Client: An arginine stands out on one helix of this site, near a patch of leucine, proline and alanine. The target is a putative monooxygenase from Pseudomonadota, and the binder is an antibody Fv.

Target sequence: MSTLVIIGSAKAKPGKADEFRAVLRSLLLPTLAEEGCLRYEMNESEDGQSWVFTELWESRALWDRHMESPQLARYKAVVEDLSEYWTIFRGHMVRPGL

Starting design: VH: QVQLQESGPGLVKPSETLSLTCTVSGFSSSLRVSHWVRQAPGKGLEWLGVIAYNGEKIYNTPFTSRLTISVDTSKNQFSLKLSSVTAADTAVYYCARARGESFEHWGQGTLVTVSS VL: EIVLTQSPDFQSVTPKEKVTITCRASQSVLFWFHWYQQKPDQSPKLLIKHTDELISGIPSRFSGSGSGTDFTLTINSLEAEDAATYYCQQLFDLLFTFGQGTKLEIK

In silico complex, binder last:
């Protein structure tokens, strides 16, 4: 029904930033091609050690499908070895209109 | 039910620009991520580049100076221009649309011959 | 650039036989790896995604396996209609690449 906003944050373990960046970047095109993905942007911190993903999805159901996808399931094991932490914000856009 | 169709001239002279258009039709009309791939006669598949719905694009390294890929979302079209062509650019050109991480939808291909 | 090397380049096969095609990547691609079938005068057709996920509508005699740098496509009990050229593809690096192809012909 309403558009879903996702803000994903991740930080690399010490010495893992280059490898983690490559793995995260490999998801960009596949995710952009998924049903329901309206925006999927990877933003890198100035020190190159952390990333913020800004995402927009047509619905929560389509984002849930993305999160349950085989590609993400396999990706999770790799992320555990490379990341210090990650977090997810789920919300919706607050518009200036009435 | 997504259908892709390549169109454009089948014959291009050396040193000129090859120009092709891919039209996407069917239920899923989104041009989220679209690829160009070519295949020279008797040879394998060669990935040329990709464009996302927001205009972001990546070209295969040998083509970075000659290739332009663009999208027109209002027409559900994306296009390819390859400048300064030679006989080595003779190939069947395919457009393909990725769904997720896979190239599930391909056009039927169009042969472009580079010859005097 | 990640180079994919298929083996064999060509194989003459008998129906009902088990056929194995391999593909080796010059560096790890994790599981971002697909297999395609291409029959003469046709566009490529996706068979298997993510190393081992069979595409809906593809016969169960097709299977994929491997990880990292070594990948295998298997056709259990070959059918005559499986005569085609098969390509591997990696999608880990943003400069996507294909293997050179393996042509299967029926004896």
């Amino acid at each position: 029904m309403s558009t879903l906003v996702i803000i994903g944050s991740a930080k690399a373990k010490p010495g893992k930033a280059d490898e983690f960046r490559a793995v995260l970047r490999s998801l960009l095109l596949p995710t952009l091609a998924e049903e329901g993905c309206l925006r999927y942007e990877m933003n890198e911190s100035e020190d190159g050690q952390s990333w913020v993903f800004t995402e927009l999805w047509e619905s929560r159901a389509l984002w849930d499908r993305h999160m349950e996808s085989p590609q993400l399931a396999r990706y999770k094991a790799v992320v555990e070895d490379l990341s210090e932490y990650w977090t997810i914000f789920r919300g919706h856009m607050v518009r200036p209109g009435l | 039910q997504v259908q892709l169709q390549e169109s454009g001239p089948g014959l291009v002279k050396p040193s000129e620009t090859l120009s092709l258009t891919c039209t996407v039709s069917g239920f899923s009309s989104s041009l989220r991520v679209s690829h160009w791939v070519r295949q020279a006669p008797g040879k394998g598949l060669e990935w040329l580049g990709v464009i996302a719905y927001n205009g972001e694009k990546i070209y295969n390294t040998p083509f970075t100076s000659r290739l332009t890929i663009s999208v027109d979302t209002s027409k559900n079209q994306f296009s390819l221009k390859l400048s300064s062509v030679t006989a080595a650019d003779t190939a069947v050109y395919y457009c393909a649309r990725a769904r997720g991480e896979s190239f599930e939808h391909w056009g039927q291909g169009t042969l472009v011959t580079v010859s005097s | 650039e990640i180079v994919l090397t298929q083996s064999p380049d060509f194989q003459s096969v008998t129906p009902k036989e088990k056929v194995t095609i391999t593909c080796r990547a010059s560096q790890s691609v994790l599981f971002w790896f697909h297999w395609y079938q291409q029959k003469p005068d046709q566009s490529p057709k996706l068979l298997i995604k993510h190393t081992d996920e069979l595409i809906s509508g593809i016969p169960s005699r097709f299977s994929g396996s491997g990880s990292g740098t070594d990948f295998t496509l298997t056709i259990n009990s070959l059918e005559a209609e499986d005569a085609a050229t098969y390509y591997c593809q990696q999608l880990f690096d943003l400069l996507f690449t294909f293997g050179q192809g393996t042509k299967l012909e029926i004896k």

How do they meet?

Consultant: Every structure and outcome here is computed, with no measured affinity behind it. Numbering is sequential along each chain; binder residues carry VH or VL, and the rest are the target's.

Your arginine, Arg74, forms a salt bridge with VL Asp52, while VL Phe31 lies against Gln71, Arg74 and Tyr75. VL Leu30 and VL Phe92 meet Val23. Along the nonpolar patch, VL Phe96 touches Leu29 and VH Val33 covers Leu32 and Ala33. VH Gly100 and VH Tyr53 hydrogen-bond to the backbone of Ala33 and Leu38, respectively.

Client: What happens with VH I58V and R99K plus VL D52N and E53T?

Consultant: That mutant is predicted to bind worse. VH Ile58, VH Arg99 and VL Glu53 only graze the target, whereas VL Asp52 pairs with Arg74. Asparagine keeps the shape but drops the charge, a plausible cause, though the mutant has no reliable modelled complex and the mutations cannot be separated.

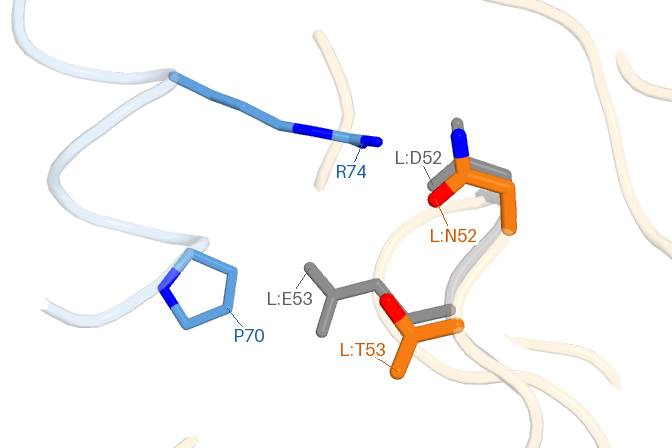
VL D52N and E53T overlaid on the earlier pose near target Pro70 and Arg74, with old side chains gray, new ones orange and target residues blue. Here and below, any dashes link polar atoms that lie close in one sampled model; the description keeps to bonds found in a majority of the models.

Client: And VH R32Y, V33Y and R99F with VL F31E?

Consultant: It comes out behind the starting design in the prediction. Tyrosine may be too large where VH Val33 meets Leu32 and Ala33, and glutamate lacks the ring that VL Phe31 lays against the Arg74 helix. Both explanations are inferences, since the mutant's placement is uncertain.

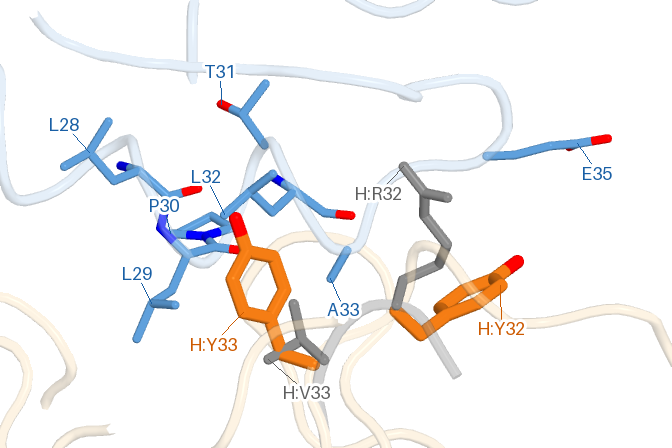
VH V33Y and R32Y overlaid on the earlier pose, with target Leu28 through Ala33 and Glu35.

Client: What about VL L94E alone?

Consultant: It is predicted to strengthen binding. VL Leu94 rests against Arg25 and Leu29; glutamate keeps the Leu29 contact and adds a salt bridge to Arg25. Its short carbon stem and charged tip seem to suit this border between nonpolar and positive surface. This mutant becomes the current lead.

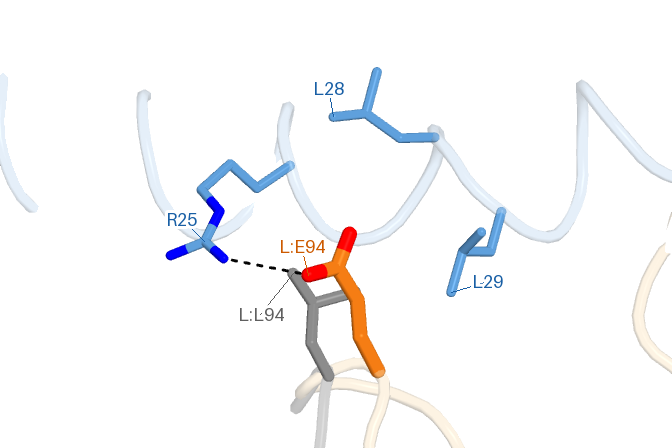
VL L94E beside target Arg25, Leu28 and Leu29.

Client: How does VH R32M fare with VL L91V, F92Q and E94F?

Consultant: It is expected to hurt badly. In the current lead, VH Arg32 bonds to the Cys37 backbone and pairs with Glu58, VL Phe92 covers Ala22, Val23 and Ser26, and VL Glu94 holds Arg25. No dependable complex emerges, perhaps because those charges and the ring disappear together.

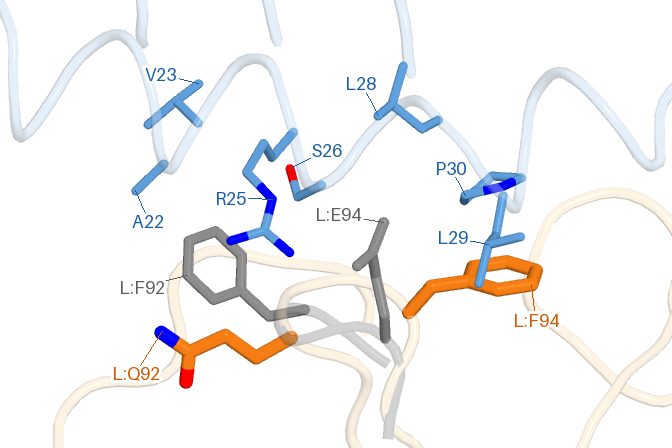
VL E94F and F92Q overlaid on the earlier pose, with target residues including Ala22, Val23, Arg25, Ser26 and Leu29.

Client: What of VH R32S and V33E with VL F31K and H50V?

Consultant: Predicted binding is far weaker, and the new contacts are unclear. Charges replace the nonpolar contacts of VH Val33 and VL Phe31, and burying a charge without a partner is usually costly. The mutant also gives up VH Arg32 and the VL His50 ring against Gln71, so no single cause stands out.

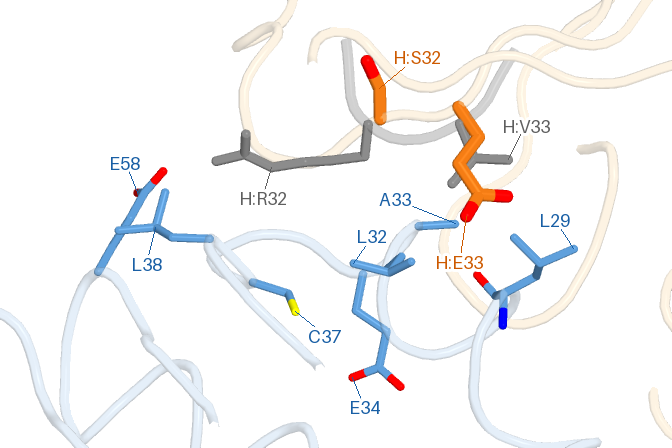
VH R32S and V33E overlaid on the earlier pose, with target residues including Leu32, Ala33, Cys37 and Glu58.

Client: And VH A98F with VL D52Y, E53R and F92L?

Consultant: This falls far behind in the prediction, without a trustworthy docked structure. The acid pairing with Arg74 is removed and a positive charge arrives next door, which could repel it. Leucine may also cover Ala22, Val23 and Ser26 less well than VL Phe92 does.

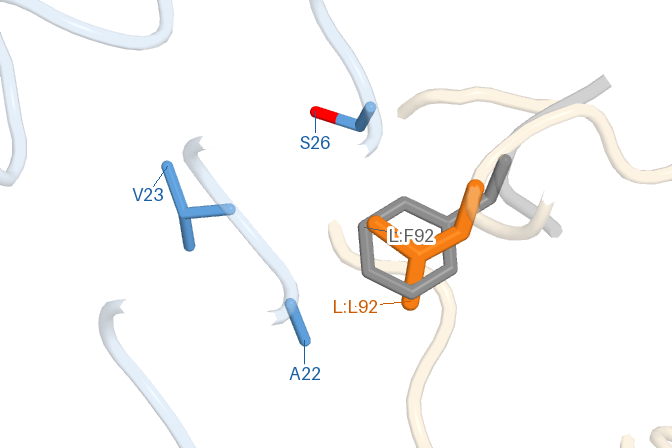
VL F92L with target Ala22, Val23 and Ser26.

Client: What does VH Y53N do?

Consultant: Predicted binding is about unchanged. VH Tyr53 leans on Leu32 and Leu38 and bonds to the Leu38 backbone, while asparagine only brushes that area. Those contacts apparently contribute less than their appearance suggests. The current lead keeps its tyrosine.

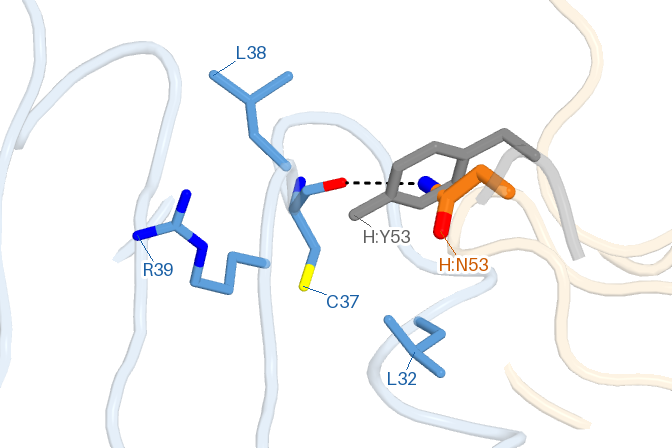
VH Y53N with target Leu32, Cys37, Leu38 and Arg39.

Client: And VL W32L?

Consultant: It comes out ahead in the prediction. VL Trp32 hydrogen-bonds to Ser26 and also touches Leu27, Pro30, Gln71 and Tyr75; leucine keeps only Tyr75. The contacts do not explain the gain, although the large ring may be an awkward fit. The current lead now carries VL W32L and L94E.

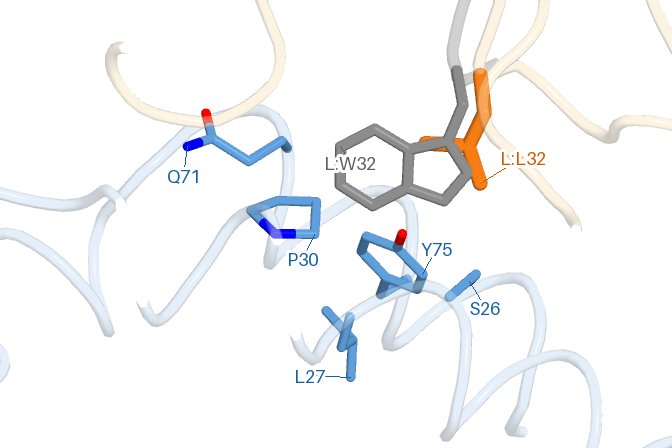
VL W32L among target Ser26, Leu27, Pro30, Gln71 and Tyr75.

Client: How about VH Y53M, R99N and E101S with VL D52R?

Consultant: That set is predicted to weaken binding greatly. Replacing VH Glu101 removes an acid close to Glu34, which might be useful, but VL D52R turns the partner of Arg74 into a like charge. Repulsion is a reasonable suspect, with no settled binding mode to confirm it.

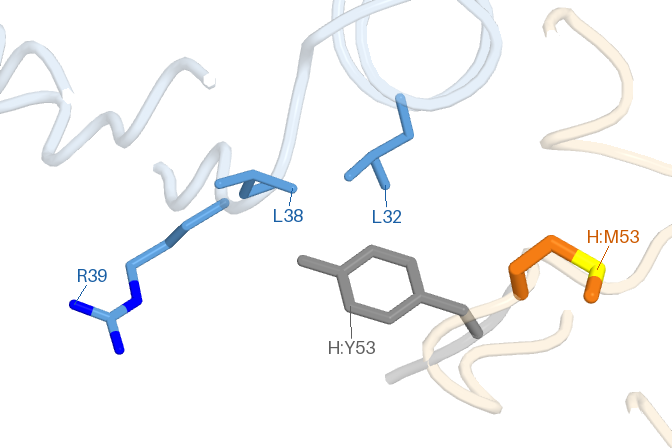
VH Y53M with target Leu32, Leu38 and Arg39.

Client: What happens with VL D52W by itself?

Consultant: It is predicted to bind far worse. Tryptophan cannot replace the salt bridge to Arg74, and the antibody no longer finds a convincing position. This isolates VL Asp52 as important, although lost charge and added bulk could both contribute.

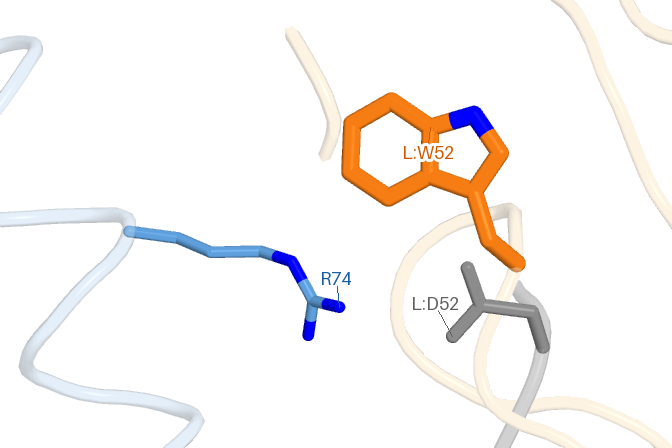
VL D52W beside target Arg74.

Client: And VH R99I with VL L30M, T51E and F92Y?

Consultant: Together they are expected to hurt severely. VH Arg99 and VL Thr51 make only glancing contact, while VL Leu30 sits against Val23 and Val78 and VL Phe92 against Ala22, Val23 and Ser26. That largely nonpolar surface may not accommodate a longer chain or an added hydroxyl, but the mutant's geometry is unresolved.

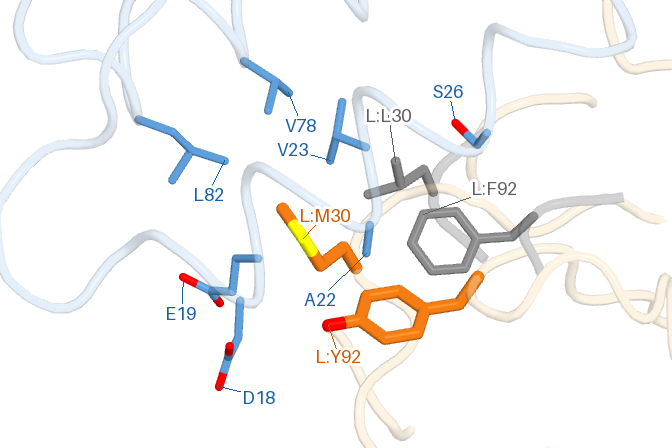
VL F92Y and L30M with target residues including Ala22, Val23, Ser26 and Val78.

Client: Where does VH G100W with VL H50N, D52E and F92T land?

Consultant: Far behind the current lead in the prediction, with no clear bound arrangement. VH Gly100 bonds backbone to backbone with Ala33, a close approach that probably leaves little room for tryptophan. The VL mutations also remove rings facing Gln71 and Val23 and lengthen the acid facing Arg74. Keeping that charge is not enough in this combination.

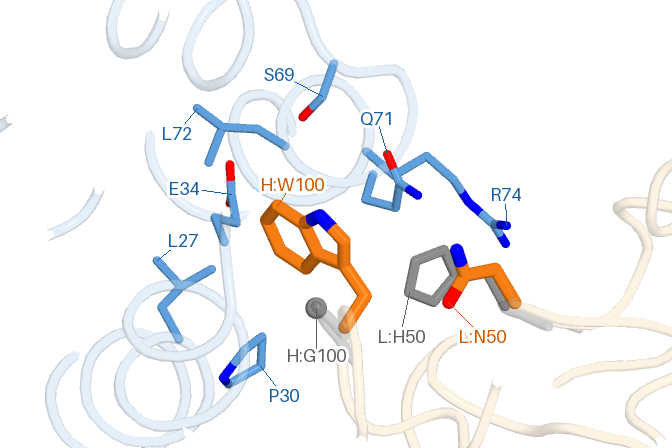
VH G100W and VL H50N with target residues including Pro30, Glu34, Gln71 and Arg74.

Client: What about VH A52L, Y53R and I58L with VL L30I?

Consultant: The combination is predicted to weaken binding. Both new leucines reach Leu29, and VH Arg53 bonds to the backbone of Leu32 instead of Leu38. VL Ile30 loses Val78, which VL Phe31 picks up while leaving Gln71. The bonds from VH Gly100 to Ala33 and VH Arg32 to Cys37 also go, suggesting that the extra packing disturbs the wider fit.

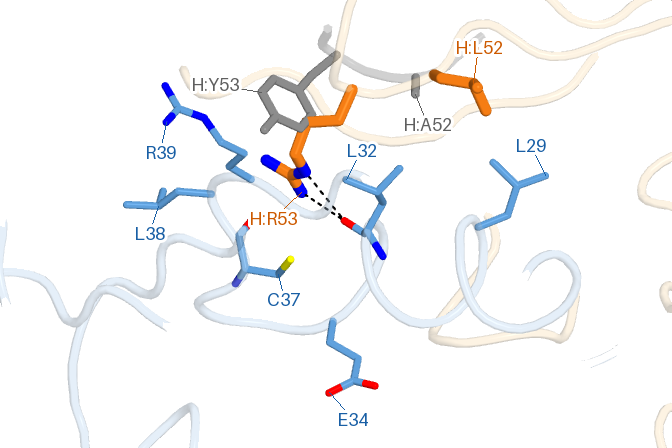
VH Y53R and A52L with target residues including Leu29, Leu32, Cys37 and Leu38.

Client: And VL E53D?

Consultant: It comes out roughly level in the prediction and is not kept. In the current lead, VL Glu53 also forms a salt bridge with Arg74; the shorter aspartate makes no lasting contact. VH Arg32 loses its Cys37 bond, and VL Phe31 trades Gln71 for Val78. This additional bridge to Arg74 looks dispensable.

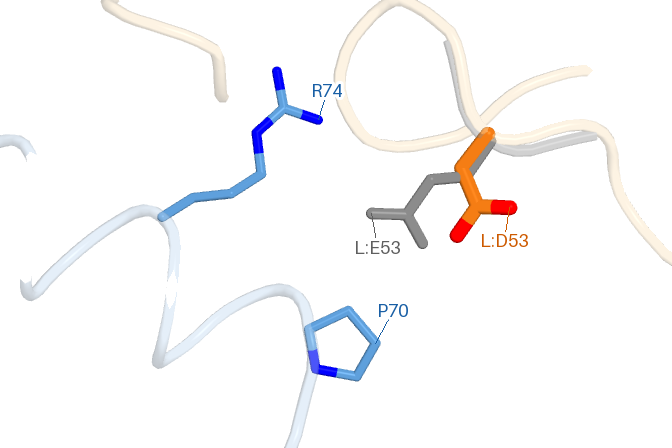
VL E53D with target Pro70 and Arg74.

Client: How does VH R32V fare?

Consultant: It is predicted to bind much worse, leaving no credible complex. In the current lead, VH Arg32 hydrogen-bonds to the backbone of Leu32 and Cys37, which valine's short, nonpolar side chain cannot do. Since the previous mutant loses the Cys37 bond at no evident cost, arginine's overall reach and charge probably matter more than that particular bond.

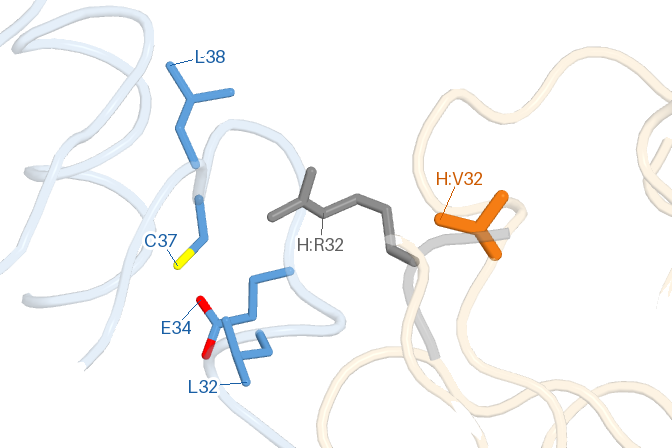
VH R32V with target Leu32, Glu34, Cys37 and Leu38.

Client: What of VH Y53H and E101S with VL F33L and E94L?

Consultant: Expected binding hardly moves, so the current lead stays. VH His53 bonds to the Leu32 and Cys37 backbone, and VH Ser101 bonds to Gln71 without placing an acid near Glu34. VL Leu94 gives up the Arg25 salt bridge, VL position 33 has no steady contact either way, and several other contacts shift. Gains and losses may cancel.

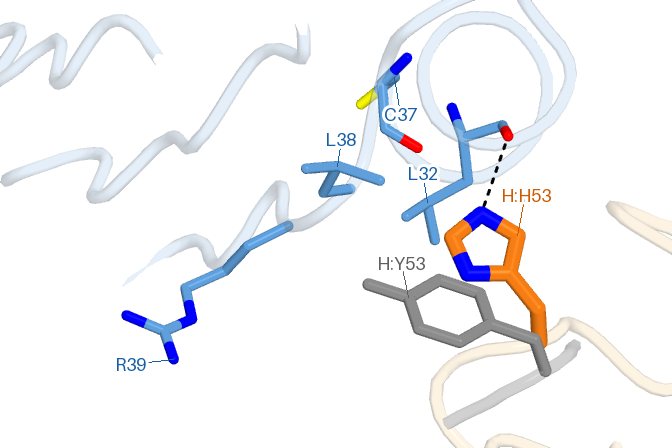
VH Y53H with target Leu32, Cys37, Leu38 and Arg39.

Client: And VH A52M, K57T and E101A with VL E53T?

Consultant: This mutant is predicted to bind better and becomes the current lead. VH Met52 settles against Leu29 and Leu32, which alanine scarcely reaches. VH Ala101 keeps Pro30, loses Gln71 and removes the like charge near Glu34. VH position 57 stays out of steady contact, VL Thr53 gives up its Arg74 bridge, and VL Phe92 loses Val23. Better packing and less repulsion are plausible reasons, but neither is isolated.

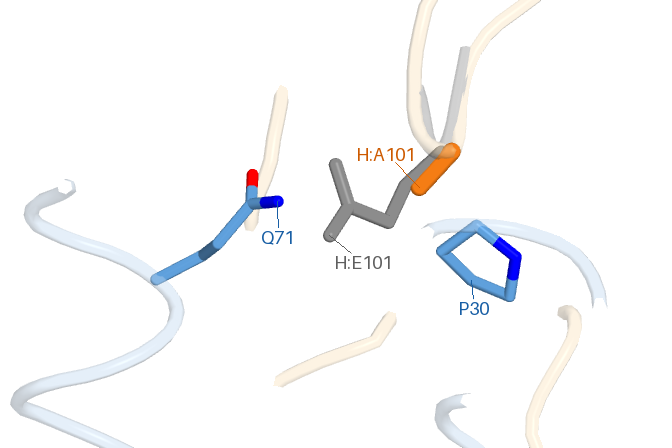
VH E101A with target Pro30 and Gln71.

Client: What happens with VH S30P, Y53L and E104G plus VL F96S?

Consultant: They are expected to hurt greatly. VL Ser96 loses the ring's contact with Leu29, VH Leu53 loses the Leu38 bond, and VH Gly100 no longer bonds to Ala33. VH positions 30 and 104 have no steady target contact, but proline and glycine could alter their loops. Since VH Y53N is tolerated, I suspect the lost ring or loop shape more than the tyrosine.

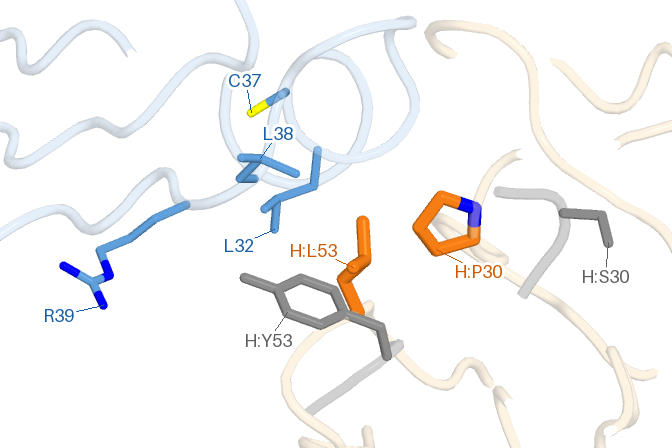
VH Y53L and S30P with target Leu32, Cys37, Leu38 and Arg39.

Client: Which design is best overall?

Consultant: The one carrying VH A52M, K57T and E101A with VL W32L, E53T and L94E. It is predicted to bind far better than the start, with a confidently modelled interface.

Final design: VH: QVQLQESGPGLVKPSETLSLTCTVSGFSSSLRVSHWVRQAPGKGLEWLGVIMYNGETIYNTPFTSRLTISVDTSKNQFSLKLSSVTAADTAVYYCARARGASFEHWGQGTLVTVSS VL: EIVLTQSPDFQSVTPKEKVTITCRASQSVLFLFHWYQQKPDQSPKLLIKHTDTLISGIPSRFSGSGSGTDFTLTINSLEAEDAATYYCQQLFDELFTFGQGTKLEIK

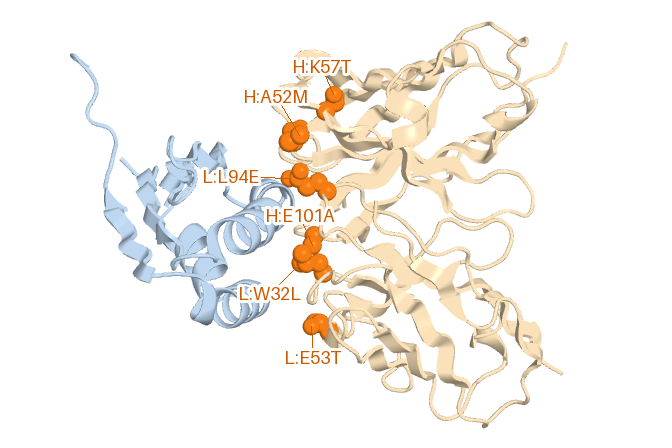
The whole final complex, with the target pale blue, the binder pale orange and side chains that differ from the start as orange spheres.

Client: So what does this target want from a binder?

Consultant: The predictions favor acids facing its arginines: VL Asp52 at Arg74 and VL Glu94 at Arg25. They also favor a long hydrogen-bond donor, VH Arg32, reaching the backbone around Cys37, and leucine over tryptophan at VL position 32, against Tyr75. Single mutations support each of these.

Less directly, they favor nonpolar cover from Leu29 to Ala33, supplied by VH Val33, VH Met52, VH Ala101 and VL Phe96, with VH Gly100 allowing a close backbone approach. The best design also keeps VL Leu30 against Val23 and Val78, VL Phe92 against Ala22 and Ser26, and the rings of VL Phe31 and VL His50 by Gln71. Position 53 in both VH and VL tolerates some change.

The predictions argue against replacing VL Asp52 or VH Arg32. With less certainty, they also discourage bulk at VH position 100, polar replacements for the nonpolar contacts, and like charges beside Arg74 or Glu34.